# A nanobody against a Klebsiella pneumoniae DEAD/DEAH box helicase

The target was a DEAD/DEAH box helicase from Klebsiella pneumoniae, possibly a single domain of it.

Target sequence: SQTGSGKTAAFLLPTLNGLATEDTFVPFKERMKAVTQPNILVISPTRELAQQVCQDAIAFVRHMKGVRIAAIMGGMPFGKQIQQLKGAQVVVATPGRLLDLVNRRQIKLDKVDALIVDEADRMLDLGFSEDLEAIS

Starting nanobody, numbered sequentially: EVQLVESGGGLVQPGGSLRLSCTASGMISNIFGMGWYRQAPGNQRELAATIYIFGIIEYADSVKGRFTISRDKNTVYLQMNSLKPEDTAVYYCHLKRVSANGRAEDYWGQGTQVTVSS

Structure prediction before any mutation:
């Protein structure tokens, strides 16, 4: 599990750095007015991993104005997560809660241009199979 | 390289049904999502329906309840019921995959015409 965290950071940090330099950066106030459409999606299998990835990402972007990161995981009230989701460019999510929020129209995935799956080698291979889709 | 082969478009009366299909061939790994976008003359291409990993499905508000998307491995289907003249458009198959470095890659079909005549 510690090795998986290292791989996630290796993929995540360059992608986060790119957000601040993209020509199409949308200011936070404008993002707050629309349904959340993250550019970076991190999928973690557990709450604990999602929390850790989110904490690491927040620490990394502390000095970057307008970058917003939301953690989406089961066991938390929907209202709190919907509030935290507003304006987020980066969403770190467990699969079950992500499904719920898409069904509730609180997030759209159509603008995702980077996807990181925690334990990436195994889950990326399995995440494109019907068996992995059945696990949720 | 990924190639998308679409079928099932055509002319149909209002209230009718069509079923689109799209098969992805070539180098097919790490598919994040497959689905359908549509473009009416003079308009921007817009999402109609996409099915993502983990069974997550997204529909445009204008088609929800009338269209049903499903996927069987490398083939995605769009069942279109209760068709309206407003559904007339070119429907493009879309596939988003993820490369080893996490970057998304988008692939598009050539499009199939759906015409709902009054």
């Amino acid at each position: 599990s510690q090795t998986g965290s290292g791989k996630t950071a290796a993929f995540l940090l360059p992608t986060l750095n790119g957000l601040a330099t993209e020509d199409t950066f949308v200011p936070f106030k404008e993002r707050m007015k629309a349904v959340t459409q993250p550019n970076i999606l991190v999928i973690s299998p557990t709450r604990e991993l999602a929390q850790q990835v989110c904490q690491d990402a927040i620490a990394f972007v502390r000095h970057m104005k307008g970058v917003r990161i939301a953690a989406i995981m089961g066991g938390m009230p929907f209202g709190k997560q919907i509030q935290q989701l507003k304006g987020a460019q980066v969403v770190v999510a467990t699969p079950g809660r992500l499904l719920d929020l898409v069904n509730r129209r609180q997030i759209k995935l159509d603008k995702v241009d980077a996807l990181i799956v925690d334990e990436a080698d195994r889950m990326l291979d399995l995440g494109f199979s019907e068996d992995l889709e059945a696990i949720s | 390289e990924v190639q998308l082969v679409e079928s099932g478009g055509g002319l149909v009366q209002p209230g009718g049904s069509l079923r689109l299909s799209c098969t992805a061939s070539g180098m097919i790994s790490n598919i994040f999502g497959m689905g359908w976008y549509r473009q009416a003359p003079g308009n921007q291409r817009e999402l109609a329906a996409t099915i993502y990993i983990f069974g997550i499905i997204e529909y445009a508000d204008s088609v929800k309840g009338r269209f049903t998307i499903s996927r069987d491995k490398n083939t995605v289907y769009l069942q279109m019921n209760s068709l309206k003249p407003e559904d007339t458009a070119v429907y493009y198959c879309h596939l988003k995959r993820v490369s080893a470095n996490g970057r998304a890659e988008d692939y598009w079909g050539q499009g199939t015409q759906v015409t709902v005549s009054s």

All structures and binding outcomes here were computational predictions, and none was measured.

## The hydrophobic face around target Leu115

The first step, Ile31Gly + Val98Trp, was inferior by the score to the starting design, which remained the template. In CDR3, tryptophan kept valine's contact with target Leu115 and reached Val117, while Gly31 in CDR1 only grazed target Phe128. The pose shifted, perhaps to accommodate the bulky indole.

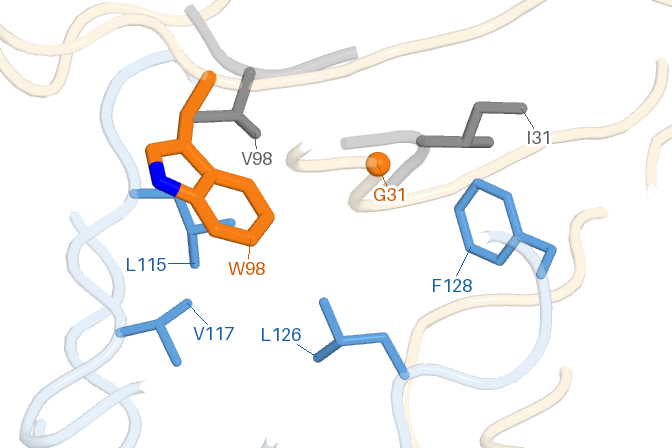
Ile31Gly + Val98Trp near target Leu115, Val117 and Phe128, with old side chains gray, new ones orange and target residues blue. The close-ups each come from a single predicted structure, whose polar contacts are dashed; the text goes by what most predictions agree on, which may be fewer bonds.

With Phe32Val + Phe54Met, predicted binding was far weaker, and no reliable pose emerged. Phe32 in CDR1 had rested against target Leu41, Leu109, Val112 and Leu115, and Phe54 in CDR2 against target Ile43, Pro95, Met123 and Leu132. Both replacements were hydrophobic, suggesting that ring size or shape mattered at one or both sites.

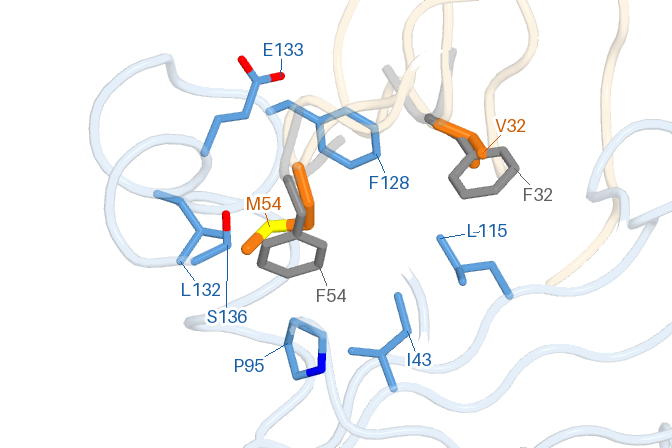
Phe32Val + Phe54Met overlaid on the template's pose, near target Ile43, Pro95 and Leu115.

Tyr52Ile + Gly55Asn + Val98Trp was far inferior by the score and could not be placed with confidence. Besides repeating the tryptophan, it removed a CDR2 ring that lay against target Leu109 and added a side chain where glycine had skimmed target Leu99.

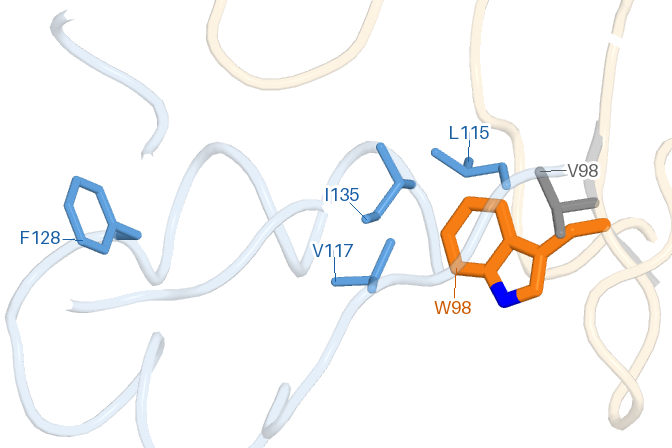
Val98Trp beside target Leu115, Val117 and Phe128.

## CDR1 and the CDR2 flank

Asn30Leu + Ile53Met + Glu58Ile weakened predicted binding. Leu30 found target Leu132, and Met53 met target Asp131 where isoleucine had brushed Ile43 and Leu115. Glu58 had lain along target Lys108 and hydrogen-bonded to the Leu109 backbone; isoleucine touched target Val102 instead. The new packing may not have repaid the lost hydrogen bond.

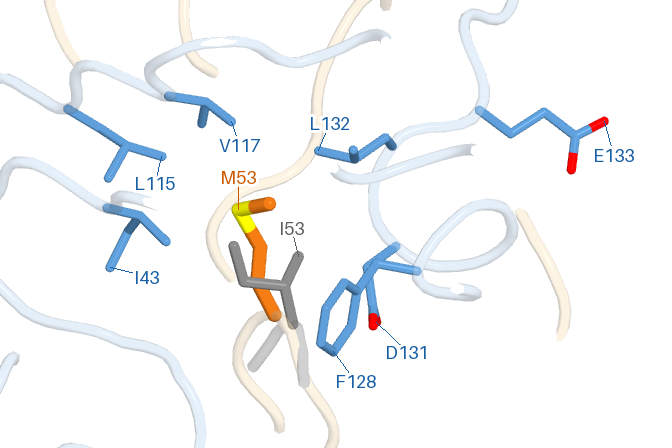
Ile53Met among target Ile43, Leu115 and Asp131.

The next step, Asn30Asp + Phe32Ile + Glu58Tyr, proved far inferior by the score. Asn30 had held no steady contact, so the likelier costs were the loss of Phe32 from its hydrophobic cluster and of Glu58 beside target Leu109. Without a credible pose, these could not be separated.

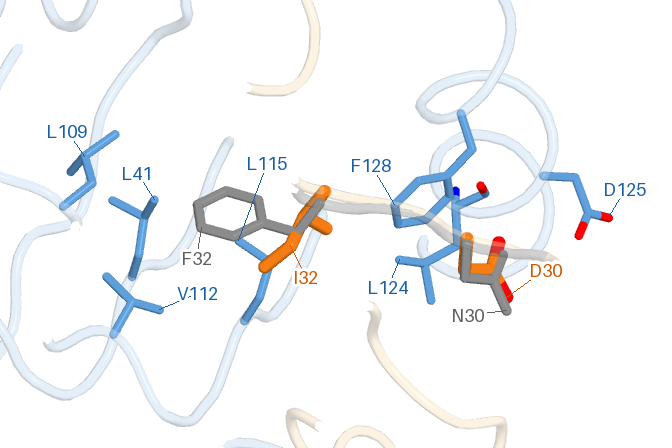
Asn30Asp + Phe32Ile overlaid on the template's pose, near target Leu41, Leu109, Val112 and Asp125.

Predicted binding was also far weaker for Ile31Pro + Tyr52Asn + Gly55Leu, whose placement was uncertain. Small, polar asparagine probably covered target Leu109 less well than tyrosine, and the other two mutations restricted the backbone in CDR1 and CDR2.

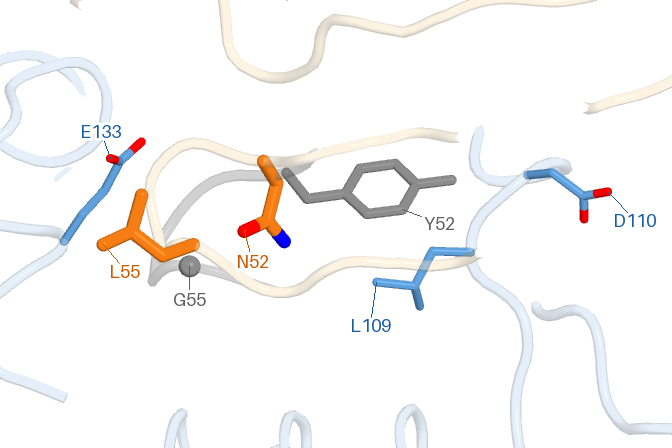
Tyr52Asn + Gly55Leu overlaid on the template's pose, near target Leu109 and Asp110.

Ile31Arg + Gly55Pro + Gly102Pro came out far inferior by the score, with no dependable pose. Gly102 in CDR3 had shared a backbone hydrogen bond with target Leu115. Proline lacks an amide hydrogen and allows few conformations, so it could have disrupted this pairing or the CDR2 loop.

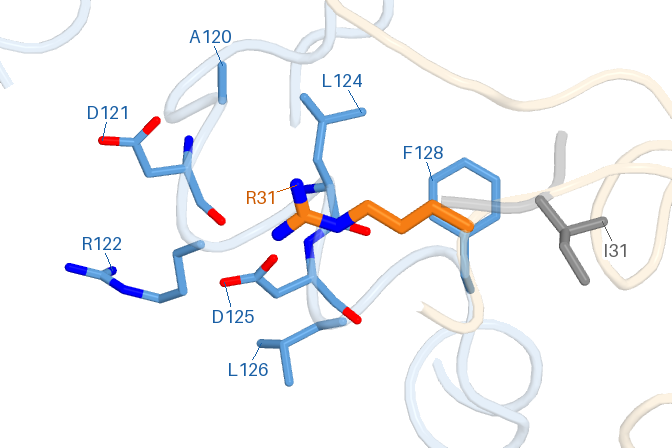
Ile31Arg overlaid on the template's pose, near target Asp121, Arg122 and Asp125.

Asn30Val + Ile31Leu gave weaker predicted binding. Neither original residue had a steady partner, and the replacements only grazed target Asp131, with Val30 also skimming Leu132. These contacts did not explain the decline, and the starting design was still the template.

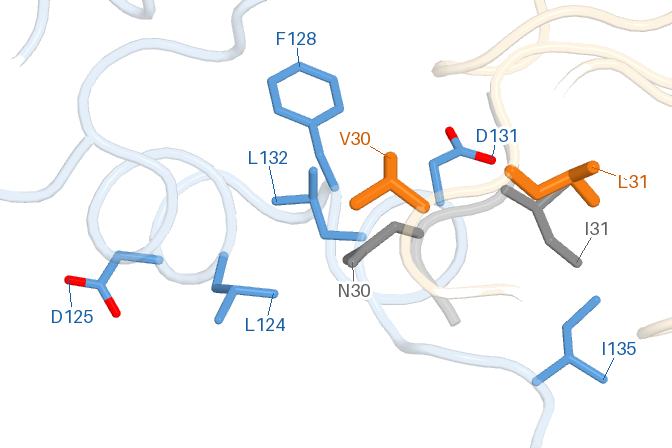
Asn30Val + Ile31Leu near target Phe128, Asp131 and Leu132.

## The target helix and strand edge

For Ile53Ser + Ile56Met + Gly102Ser, predicted binding was far weaker and the pose unresolved. Ile56 in CDR2 had nestled against Leu98, Leu99 and Val102 on a target helix, which flexible methionine might have fitted less snugly. The serines also removed light hydrophobic contacts at position 53 and altered the glycine paired with target Leu115.

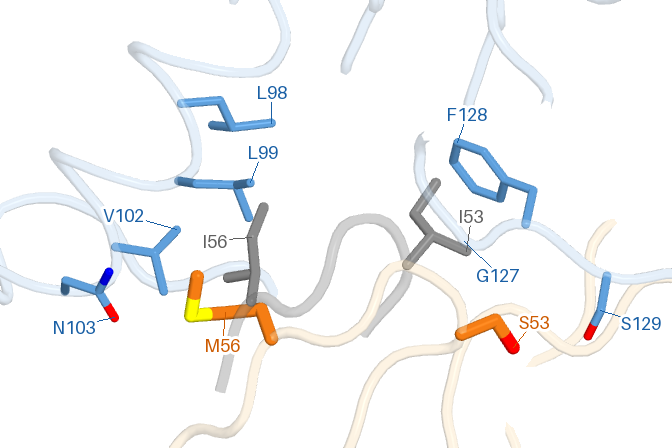
Ile53Ser + Ile56Met near target Leu98, Leu99, Val102 and Phe128.

Phe32His + Ile56Thr + Ala104Pro was far inferior by the score and yielded no trustworthy complex. Two hydrophobic contact residues became more polar, while proline replaced a CDR3 residue whose backbone had hydrogen-bonded to that of target Asp113. Any of the three could have been responsible.

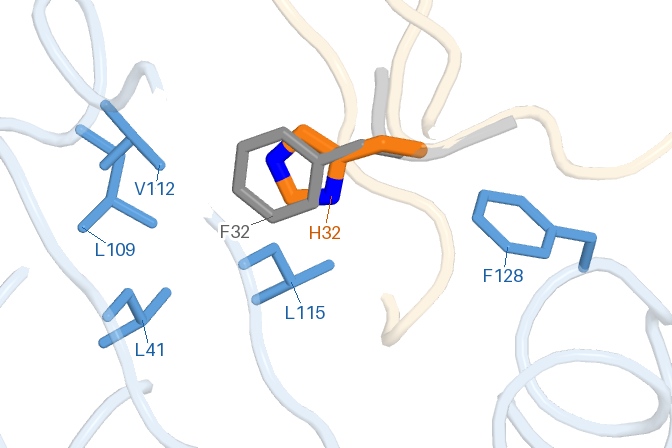
Phe32His overlaid on the template's pose, among target Leu41, Leu109, Val112 and Leu115.

Glu58Gln + Ala104Leu strengthened predicted binding and became the template. Glutamine preserved the packing on target Lys108 and the hydrogen bond to Leu109, while shedding a negative charge close to Asp110. Leu104 kept the backbone bond to target Asp113 and extended its packing to Val112 and Ala114. Less repulsion and fuller packing were both plausible causes, though neither was tested alone. Elsewhere, binder Ile53 settled against target Leu115, and binder Val98 moved from that residue to Ile135.

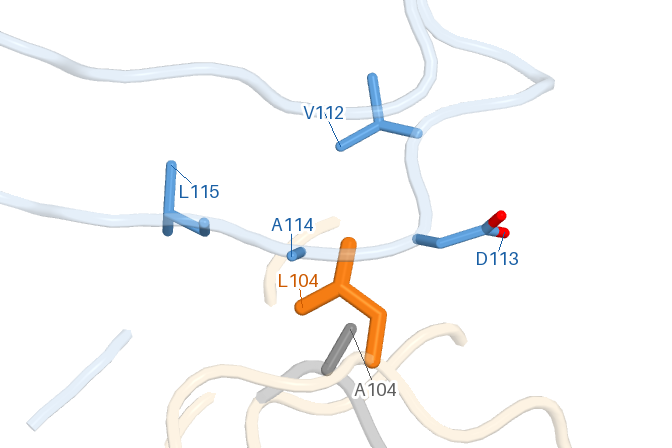
Ala104Leu beside target Val112, Asp113, Ala114 and Leu115.

## The aromatic contacts and their surroundings

Against this template, Asn30Leu + Phe32Ile + Phe54Ile was far inferior by the score, with no convincing pose. Asn30 had by now acquired hydrogen bonds to the backbone of target Ala134 and Ser136, and packed against Ile135. Leucine could not supply side-chain hydrogen bonds, and the isoleucines probably filled the two aromatic sites poorly.

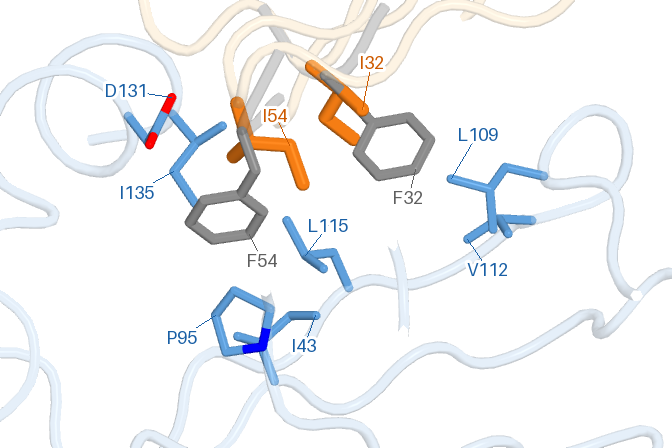
Phe32Ile + Phe54Ile overlaid on the template's pose, near target Ile43, Pro95, Leu109 and Leu115.

Asn30Met + Leu104Tyr left predicted binding far weaker and the placement unreliable. Methionine removed the same amide, and tyrosine may have been too large for the stretch from target Val112 to Ala114 that had accommodated alanine and leucine.

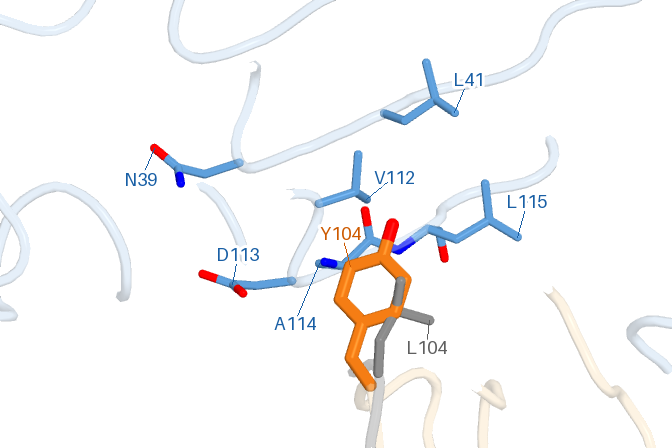
Leu104Tyr overlaid on the template's pose, beside target Val112, Asp113 and Ala114.

Ser29Trp + Tyr52Arg was likewise far inferior by the score, without a settled pose. Ser29 in CDR1 had only brushed target Ala134, whereas Tyr52 had covered target Leu109 and, in this template, hydrogen-bonded to the Asp110 backbone. Arginine may have been a poor substitute for the ring, or tryptophan may have crowded the rim.

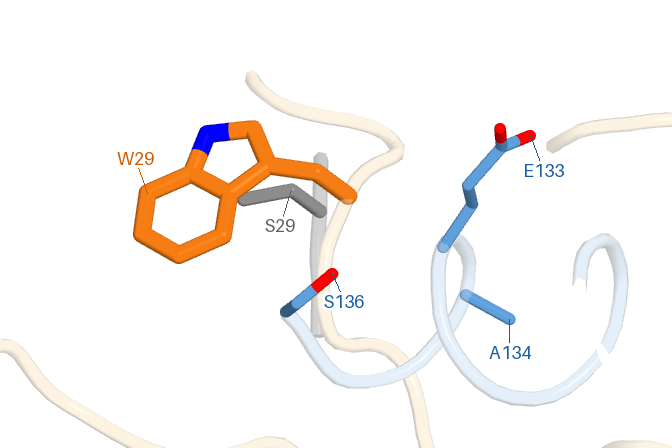
Ser29Trp overlaid on the template's pose, near target Glu133, Ala134 and Ser136.

With Phe54Tyr + Val98Leu + Asp106Pro, predicted binding was stronger, and all three mutations were kept. The pose shifted: Tyr54 held on to target Ile43 and Pro95 but lost phenylalanine's contacts with Met123, Phe128 and Asp131. Binder Leu98 packed against target Leu115 and Leu124 in place of Ile135, while position 106 had no steady contact before or after. Binder Leu104 also reached target Leu115 as Ile53 left it, and binder Lys96 gained a hydrogen bond to the target's Asp110 backbone. A better-seated CDR3 may have explained the gain, but no mutation was isolated.

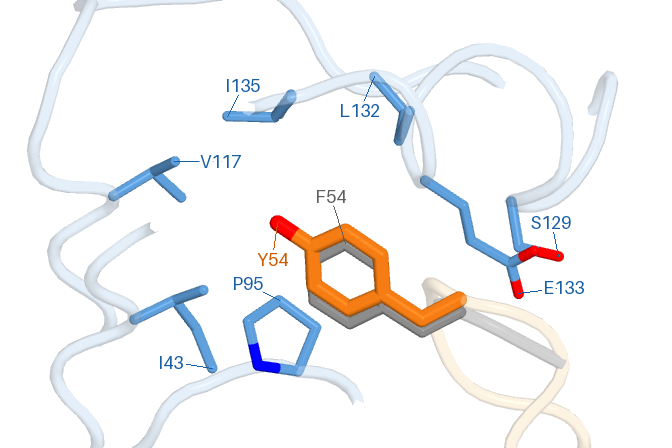
Phe54Tyr beside target Ile43 and Pro95.

## The interface as a whole

The best design carried Phe54Tyr + Glu58Gln + Val98Leu + Ala104Leu + Asp106Pro. It was far superior to the start by the score, with a moderately confident predicted interface.

Final nanobody: EVQLVESGGGLVQPGGSLRLSCTASGMISNIFGMGWYRQAPGNQRELAATIYIYGIIQYADSVKGRFTISRDKNTVYLQMNSLKPEDTAVYYCHLKRLSANGRLEPYWGQGTQVTVSS

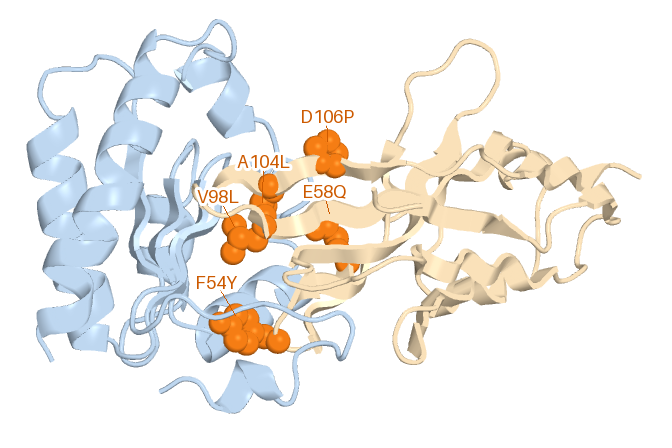
The final complex, with the target pale blue, the binder pale orange and side chains that differ from the start as orange spheres.

The predictions favored a binder that covered the target's hydrophobic face with aromatic rings: Phe32 among target Leu41, Leu109, Val112 and Leu115, Tyr52 on Leu109, and tyrosine or phenylalanine at 54 against Ile43 and Pro95. Medium-sized aliphatic side chains suited the surroundings, with Ile56 on the target helix and leucines at binder positions 98 and 104 near target Leu115.

At the polar edge, they favored neutral, hydrogen-bonding Gln58 near target Asp110, alongside the retained salt bridge from binder Asp61 to target Arg105. Binder Gly102 and Leu104 supplied backbone pairing with target Leu115 and Asp113.

Designs fared worse when they lost an interface ring, replaced Asn30 or Gly55, put large aromatics at 98 or 104, or placed proline at 102 or 104. Because every step combined mutations, these cautions remained inferences about individual positions.